A binder for this site has to cover exposed aromatic and aliphatic side chains while coping with the charged and polar groups around them. Burying the first kind can pay well, but taking water away from the second costs energy unless the binder supplies a partner. The target is a bacterial metal-binding protein, and the binder is a 73-residue minibinder.

Target sequence: MEDLRRMAREAGAFEARVIEAATVAVAPWVRWKCQYGCPGYGQSLCCPPHSPRPEETAAVLRCYRHGVLLLAEQSWLVRYLVGQLEQAAFKAGFYKAFGLGAGPCGLCEKCTLTGPCRRPAEARPAMEACGIDVFQTVRNNGLELPVAREPGQPCARVGLVLVE

Starting binder: SLMLELPRALLEFERAFSIENAEKYPAEVLPAIERDRKRFVREHERLARDGTDAEIRRLIRDIERKYREYAAQ

Predicted starting complex, target first:
Amino acid sequence: MEDLRRMAREAGAFEARVIEAATVAVAPWVRWKCQYGCPGYGQSLCCPPHSPRPEETAAVLRCYRHGVLLLAEQSWLVRYLVGQLEQAAFKAGFYKAFGLGAGPCGLCEKCTLTGPCRRPAEARPAMEACGIDVFQTVRNNGLELPVAREPGQPCARVGLVLVE
Amino acid sequence: SLMLELPRALLEFERAFSIENAEKYPAEVLPAIERDRKRFVREHERLARDGTDAEIRRLIRDIERKYREYAAQ
């Protein structure tokens, strides 16, 4: 677990923390904001309504004890880091390891909504697409999201790797 | 390692040519910068799991070349 946390920091996360899965907050209203506020709704198999529903996410979280929560400057970097950490965790024997990224999937130029995903081994939904309240989850773990009110302040994007 | 070098190169490109720095370079080049940024992100994601060292090094060199090209304007 600590090796994964350190790996995330070395690879560009400005914060990385080992967390208990129980601190991950799930709320049904999270996906409601996607449906009525995100132009990408329904445009990817990793986005609502295709992504896991909040109650499904809550059930999955009960199968885990620990994960790595990470904060990075860009959504693509979060997606990269959760993918790398998931692979490393799997190679270390954590067979259930699963990463949740930030922002929409960027693997294909256009997602095939009518067929199976073209890259299922790599595609991962964002935490919010699964109904995770990212702000509350970060707060539950003693962190604060930076407020990007001024030029030069880092924006925080959040990812999670469920490990064991 | 290349796992560290590639995201660093892309982050440096993005920081140098971010919207908050847009006034520091000619407005005519903004669309080209954004096209290259989007291409680099897409290429990075394509290579992240199964890219060869040669492919990854080639992308890093392309990012660095475009950085120098735009920085000279």

The structures, and the effect of every change in sequence, come from computation rather than measurement.

In the starting pose, the binder's first helix lays M3, L4, P7, L10 and L11 across a target surface that includes A11, W76, L77 and Y80. Further along, binder E14 hydrogen bonds to target W76, and binder R15 pairs with target E73. The second helix brings V41, H44 and A48 against W76 and Y80, while its E45 forms a salt bridge with target R79. Each variant is built on the running best, which at first is this design.

Computationally, the binder carrying R15M/D50E binds far less favorably than the running best. Methionine at 15 keeps a long side chain but loses the charge that paired with target E73. Glutamate at 50, in the loop after the second helix, keeps a negative charge that was already close to target E122. The variant has no reliable pose, so the lost salt bridge is only a plausible cause.

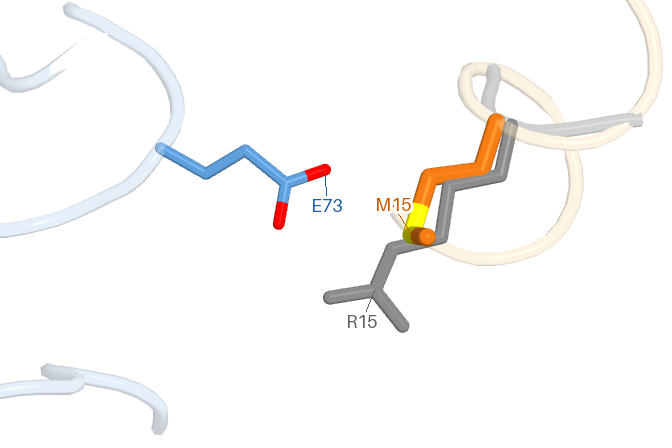
R15M near target E73, overlaid on the earlier pose, with the old side chain gray, the new one orange and target residues blue. Dashes in these pictures mark polar contacts in a single prediction; the discussion ignores those that don't recur across predictions.

Here P7L/R49I/D50A lowers predicted binding. Binder P7 sat against target W76 and Y80, while loop residue R49 touched Q87 and E122 and hydrogen bonded to the backbone of A121. Isoleucine cannot replace arginine's polar interactions, which may outweigh any relief from removing the charge of D50. The new pose is too uncertain to tell whether leucine suits position 7.

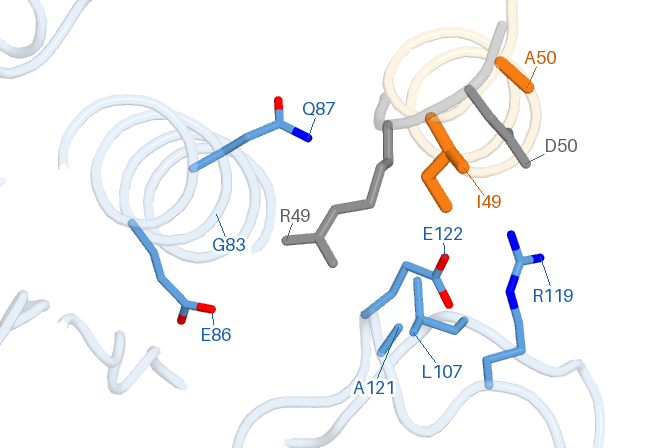
R49I and D50A with target Q87, A121 and E122.

R8Q/L11F/R46H probably leaves the binder holding the target much less tightly. Both arginines only grazed the target, R8 at E10 and R46 at R119, whereas binder L11 rested on W76 and L77. My suspicion is that a rigid phenyl ring fits poorly where leucine did, though there is no dependable pose to check that against.

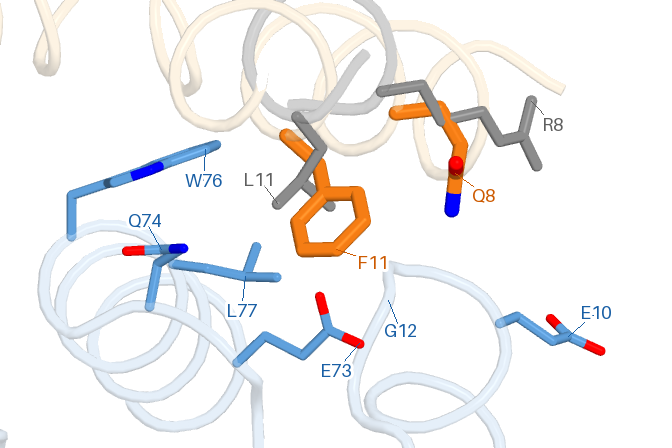
L11F and R8Q with target E10, W76 and L77.

The L4I/L10K/E20N variant is expected to lose a great deal of affinity. Binder L4 touched target E10 and A11, and loop residue E20 lay against P151 with a hydrogen bond to the G152 backbone. The harshest change chemically is L10K, which puts a charge where leucine covered target W76. That could explain the loss, but the complex is not predicted clearly enough to exclude the other edits.

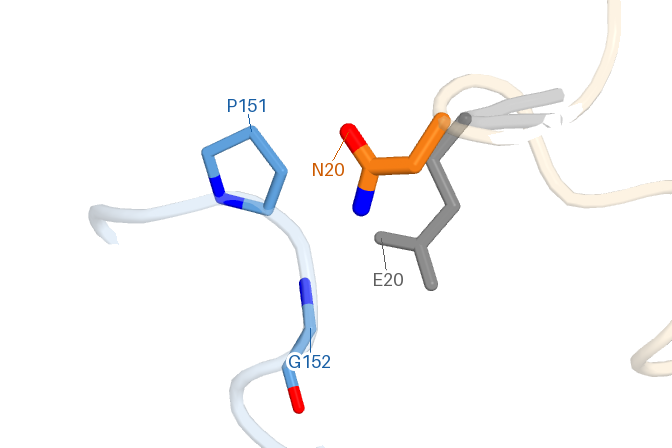
E20N beside target P151 and G152, overlaid on the earlier pose.

In the calculation, L10M/L11D/V41S compares very unfavorably with the running best, and no convincing pose emerges. All the replaced residues touched target W76. Methionine remains greasy, but aspartate at 11 brings a charge to the W76/L77 surface, and serine at 41 trades nonpolar bulk on the second helix for a hydroxyl. The tryptophan likely loses much of its hydrophobic cover.

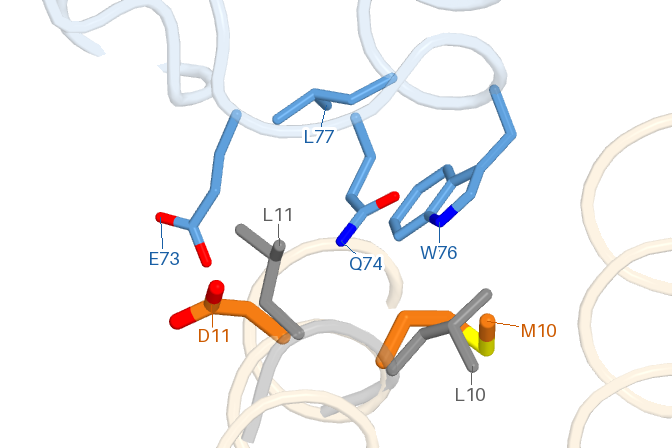
L11D and L10M near target W76 and L77, overlaid on the earlier pose.

With L10F/V41Y/A48V, predicted binding drops sharply. This time the side chains grow: aromatic rings replace the aliphatic residues against target W76, and a branched valine replaces the alanine against Y80. Crowding is a reasonable guess, although the pose is unresolved. Adding hydrophobic bulk is evidently not enough by itself.

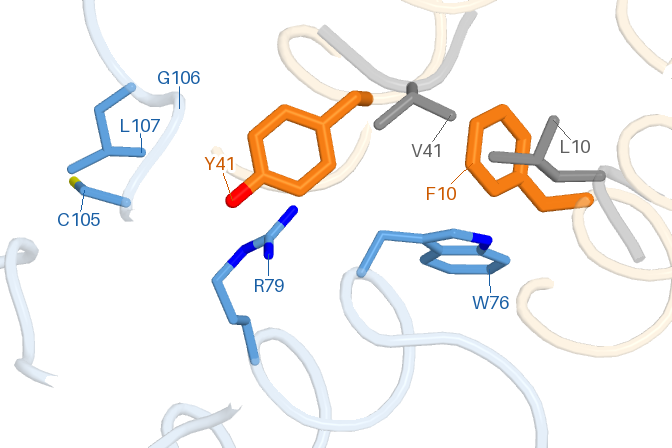
V41Y and L10F around target W76 and R79.

N21D/H44F probably makes the binder grip the target more tightly, and it becomes the running best. Loop position 21 has no consistent contact before or after. On the second helix, F44 lies against target W76 and Y80, just as histidine did. Phenylalanine keeps a flat ring but drops the polar nitrogens, which should suit these aromatic neighbors.

The gain comes even though binder M3 loses its contact with target M7, and the backbone of binder A48 loses its hydrogen bond to Q84. H44F is the likelier contributor, but it is not tested alone, and both edits carry forward.

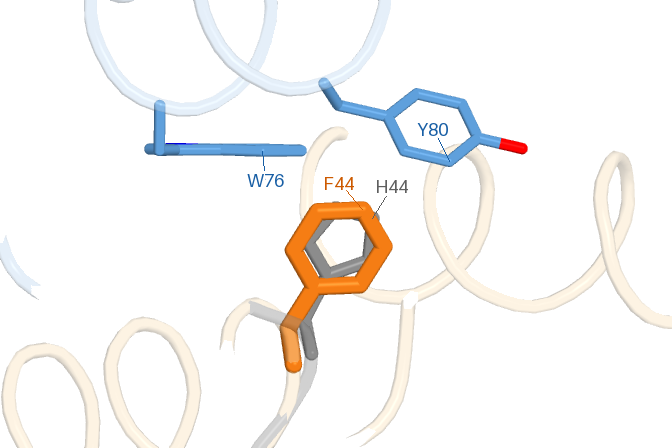
H44F against target W76 and Y80.

The P7E/L10D/E20N variant is predicted to give up much of the running best's affinity. Binder E20 by now only brushes target G152, so there seems little to lose there. The other edits put carboxylates where P7 met W76 and Y80 and where L10 met W76. No trustworthy pose results, and the cost of dehydrating acids against aromatic rings is a natural explanation.

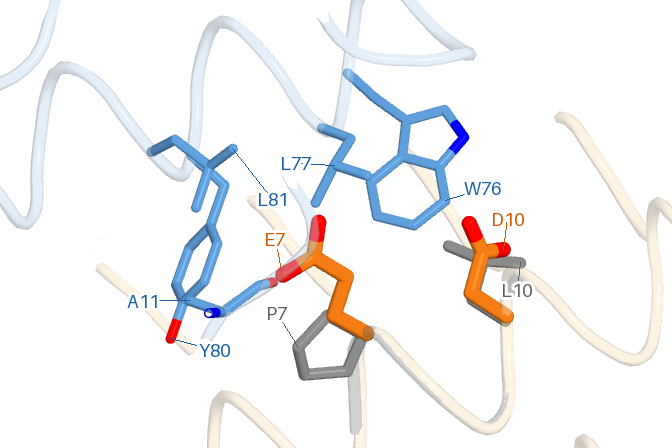
P7E and L10D near target W76, L77 and Y80, overlaid on the earlier pose.

By computation, the binder with L10I/R15E/E45D falls far below the running best. R15E turns the partner of target E73 into a like charge, and E45D shortens the side chain that reaches target R79. Isoleucine also changes the shape presented to W76. Both salt bridges are at risk together, and with the binding mode uncertain, the blame cannot be divided.

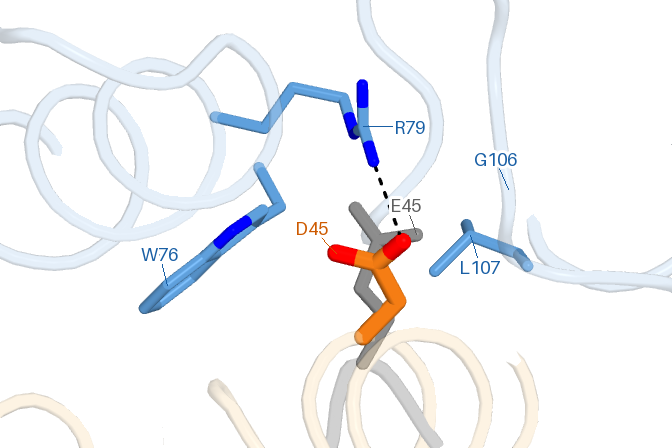
E45D with target W76, R79 and G106.

Here E14K/E45D cuts predicted binding severely, again without a settled pose. Binder E14 lay against target Q74 and W76 and hydrogen bonded to the tryptophan, and lysine cannot act as an acceptor in its place. E45D appears in a second large loss, which suggests that reach matters at 45, but both times it comes with a charge reversal that could be responsible.

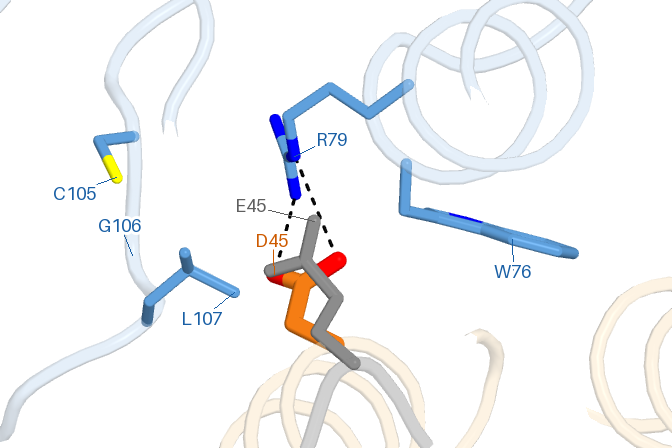
E45D beside target R79, G106 and L107.

E45L/D50R likely weakens the binder's hold on the target. Leucine at 45 nestles against target W76, R79 and G106 but cannot form the salt bridge. Arginine at 50 removes the like-charge pairing with E122, yet only skims Q87. Elsewhere, binder L4 gains contact with target E10, binder R46 touches L107 and hydrogen bonds to its backbone, and P7 slips off W76. The added contacts apparently do not make up for those lost.

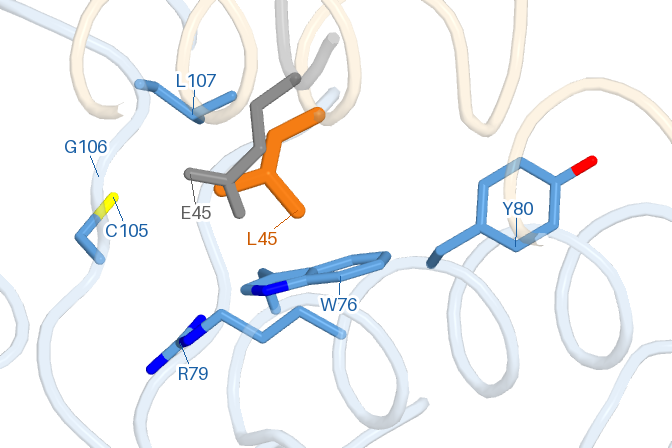
E45L among target W76, R79 and G106.

The E45K/R46H variant is expected to lose affinity. Lysine puts a positive charge where glutamate paired with target R79, and it makes only glancing contact with W76, G106 and R119. Position 46 loses a backbone hydrogen bond to R119, and binder P7 again leaves W76. Every replacement tried at 45 is consistent with a preference for glutamate, though none is isolated.

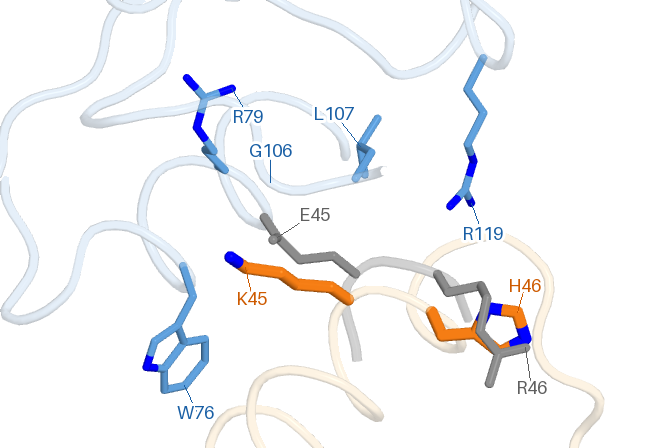
E45K and R46H with target R79, G106 and R119.

Computationally, L10P/V41E fares far worse than the running best and has no well-defined pose. Proline at 10 removes a backbone hydrogen bond donor within the first helix, along with leucine's reach toward target W76. Glutamate at 41 brings a charge to the same tryptophan from the second helix. Either could disrupt the packing.

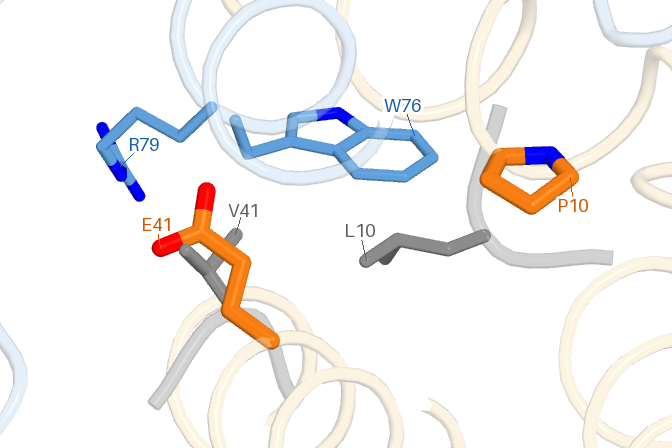
V41E and L10P near target W76 and R79.

L10Y/R49M brings predicted binding down steeply. Tyrosine puts a larger ring and a hydroxyl where leucine met target W76, while methionine removes the charged group that loop residue R49 held near A121 and E122. The pose is again unreliable. Every variant that replaces L10 has ranked far lower, which hints at a specific fit for leucine, although other edits always come along.

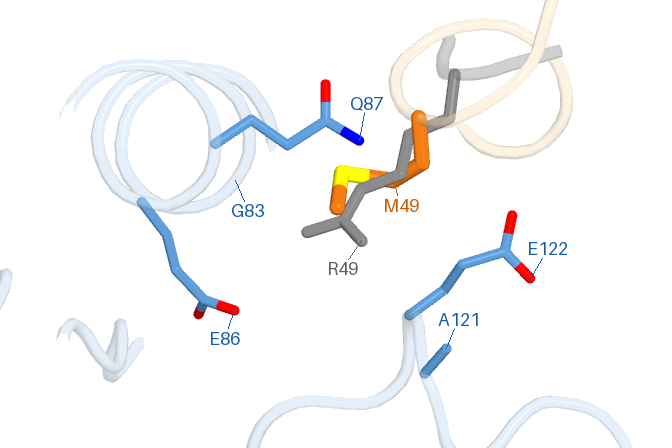
R49M near target Q87, A121 and E122.

P7I/E20Q/K24F probably tightens binding, and it takes over as the running best. Isoleucine at 7 keeps proline's contacts with target W76 and Y80 and also reaches L77, so it seems to fill this hydrophobic patch more completely. In the loop, Q20 lightly touches Q153 and C155 instead of G152, and position 24 has no regular contact either way.

Binder R49 also gains a salt bridge with target E122, while M3 loses its backbone hydrogen bond to Y80. P7I offers the most direct explanation, but the credit belongs to the set, and all three edits are kept. The earlier variant with leucine here also removed R49, so it does not show that leucine is unsuitable.

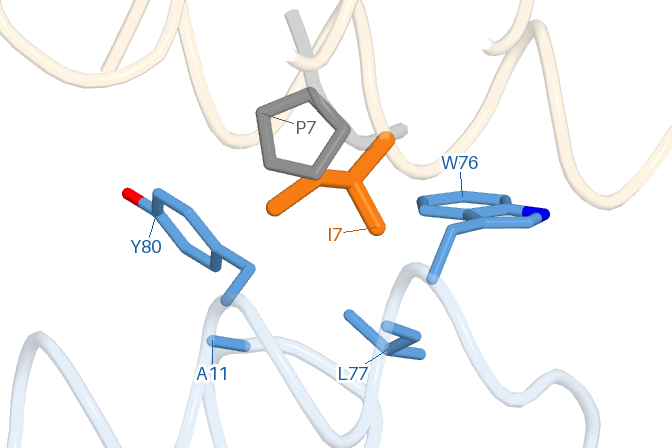
P7I with target W76, L77 and Y80.

The E14L/D21G variant is predicted to lose affinity. Leucine at 14 still lies against target Q74 and W76 but cannot hydrogen bond to the tryptophan. Binder D21, which in the running best rests on target P151, loses that contact as glycine, and the loop may become more flexible. Binder E45 picks up a contact with W76, without rescuing the variant. Either edit could account for the decline.

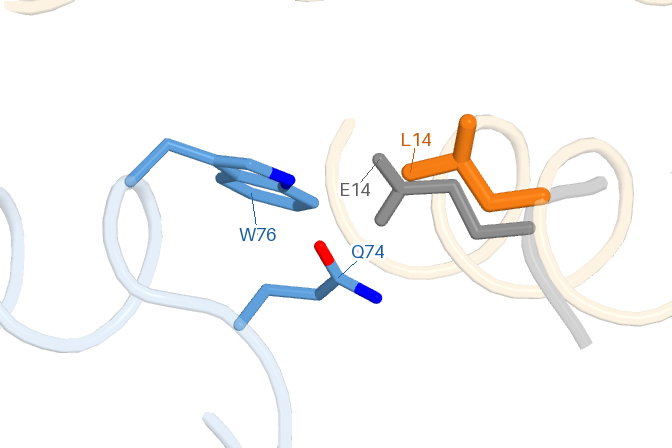
E14L against target Q74 and W76.

In the calculation, the binder carrying E14A/E23D/P31S binds comparably to the running best, which stays in place. Position 23 in the loop and position 31 on the second helix make no persistent target contact, before or after. Alanine at 14 gives up the W76 hydrogen bond and just brushes Q74, so the lost contacts do not explain the even result. That hydrogen bond appears dispensable, and the previous loss may owe more to D21G or to an awkward fit of leucine.

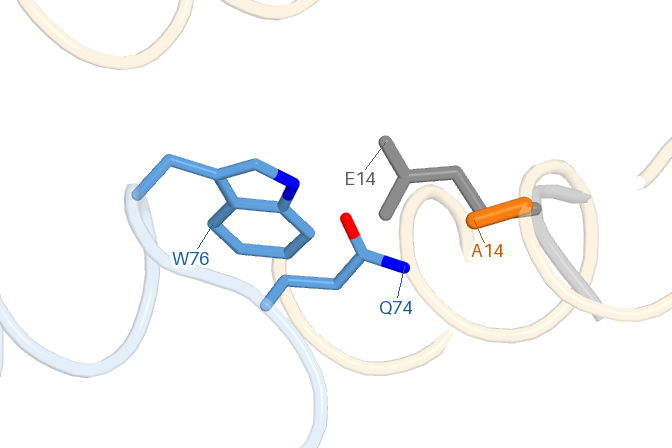
E14A beside target Q74 and W76.

The best design overall is the starting binder with P7I/E20Q/N21D/K24F/H44F. It is predicted to bind far better than the start, and its interface is modelled with confidence.

Final binder: SLMLELIRALLEFERAFSIQDAEFYPAEVLPAIERDRKRFVREFERLARDGTDAEIRRLIRDIERKYREYAAQ

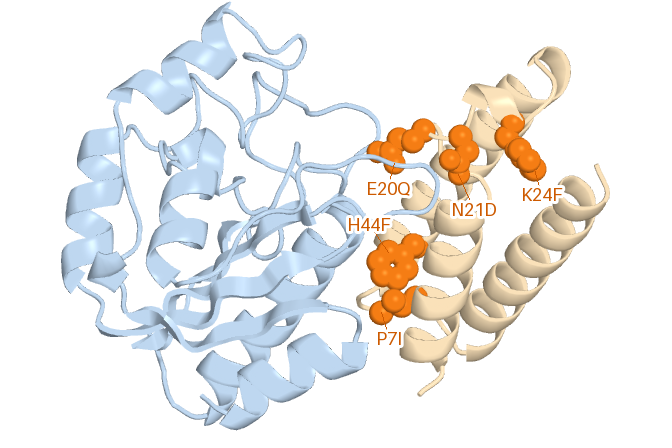
The whole final complex, with the target pale blue, the binder pale orange and side chains that differ from the start as orange spheres.

The predictions favor a close-fitting hydrophobic surface around target W76, L77 and Y80. On the binder, that means aliphatic side chains at I7, L10, L11 and V41, a nonpolar ring at F44 and a small residue at A48, with M3 and L4 extending the contact over target Y80 and A11. Around this core they favor complementary charges: binder R15 for target E73, E45 for R79, and R49 for E122. Binder D21 adds a loop contact with target P151, and position 14 appears to accept alanine as well as glutamate.

Since every variant combines edits, the cautions are patterns and not proven single-residue effects. The predictions argue against charges at 7, 10, 11 or 41, aromatic rings at 10, 11 or 41, and proline at 10. They also argue against removing, reversing or shortening the charged side chains that reach the target's E73, R79 and E122.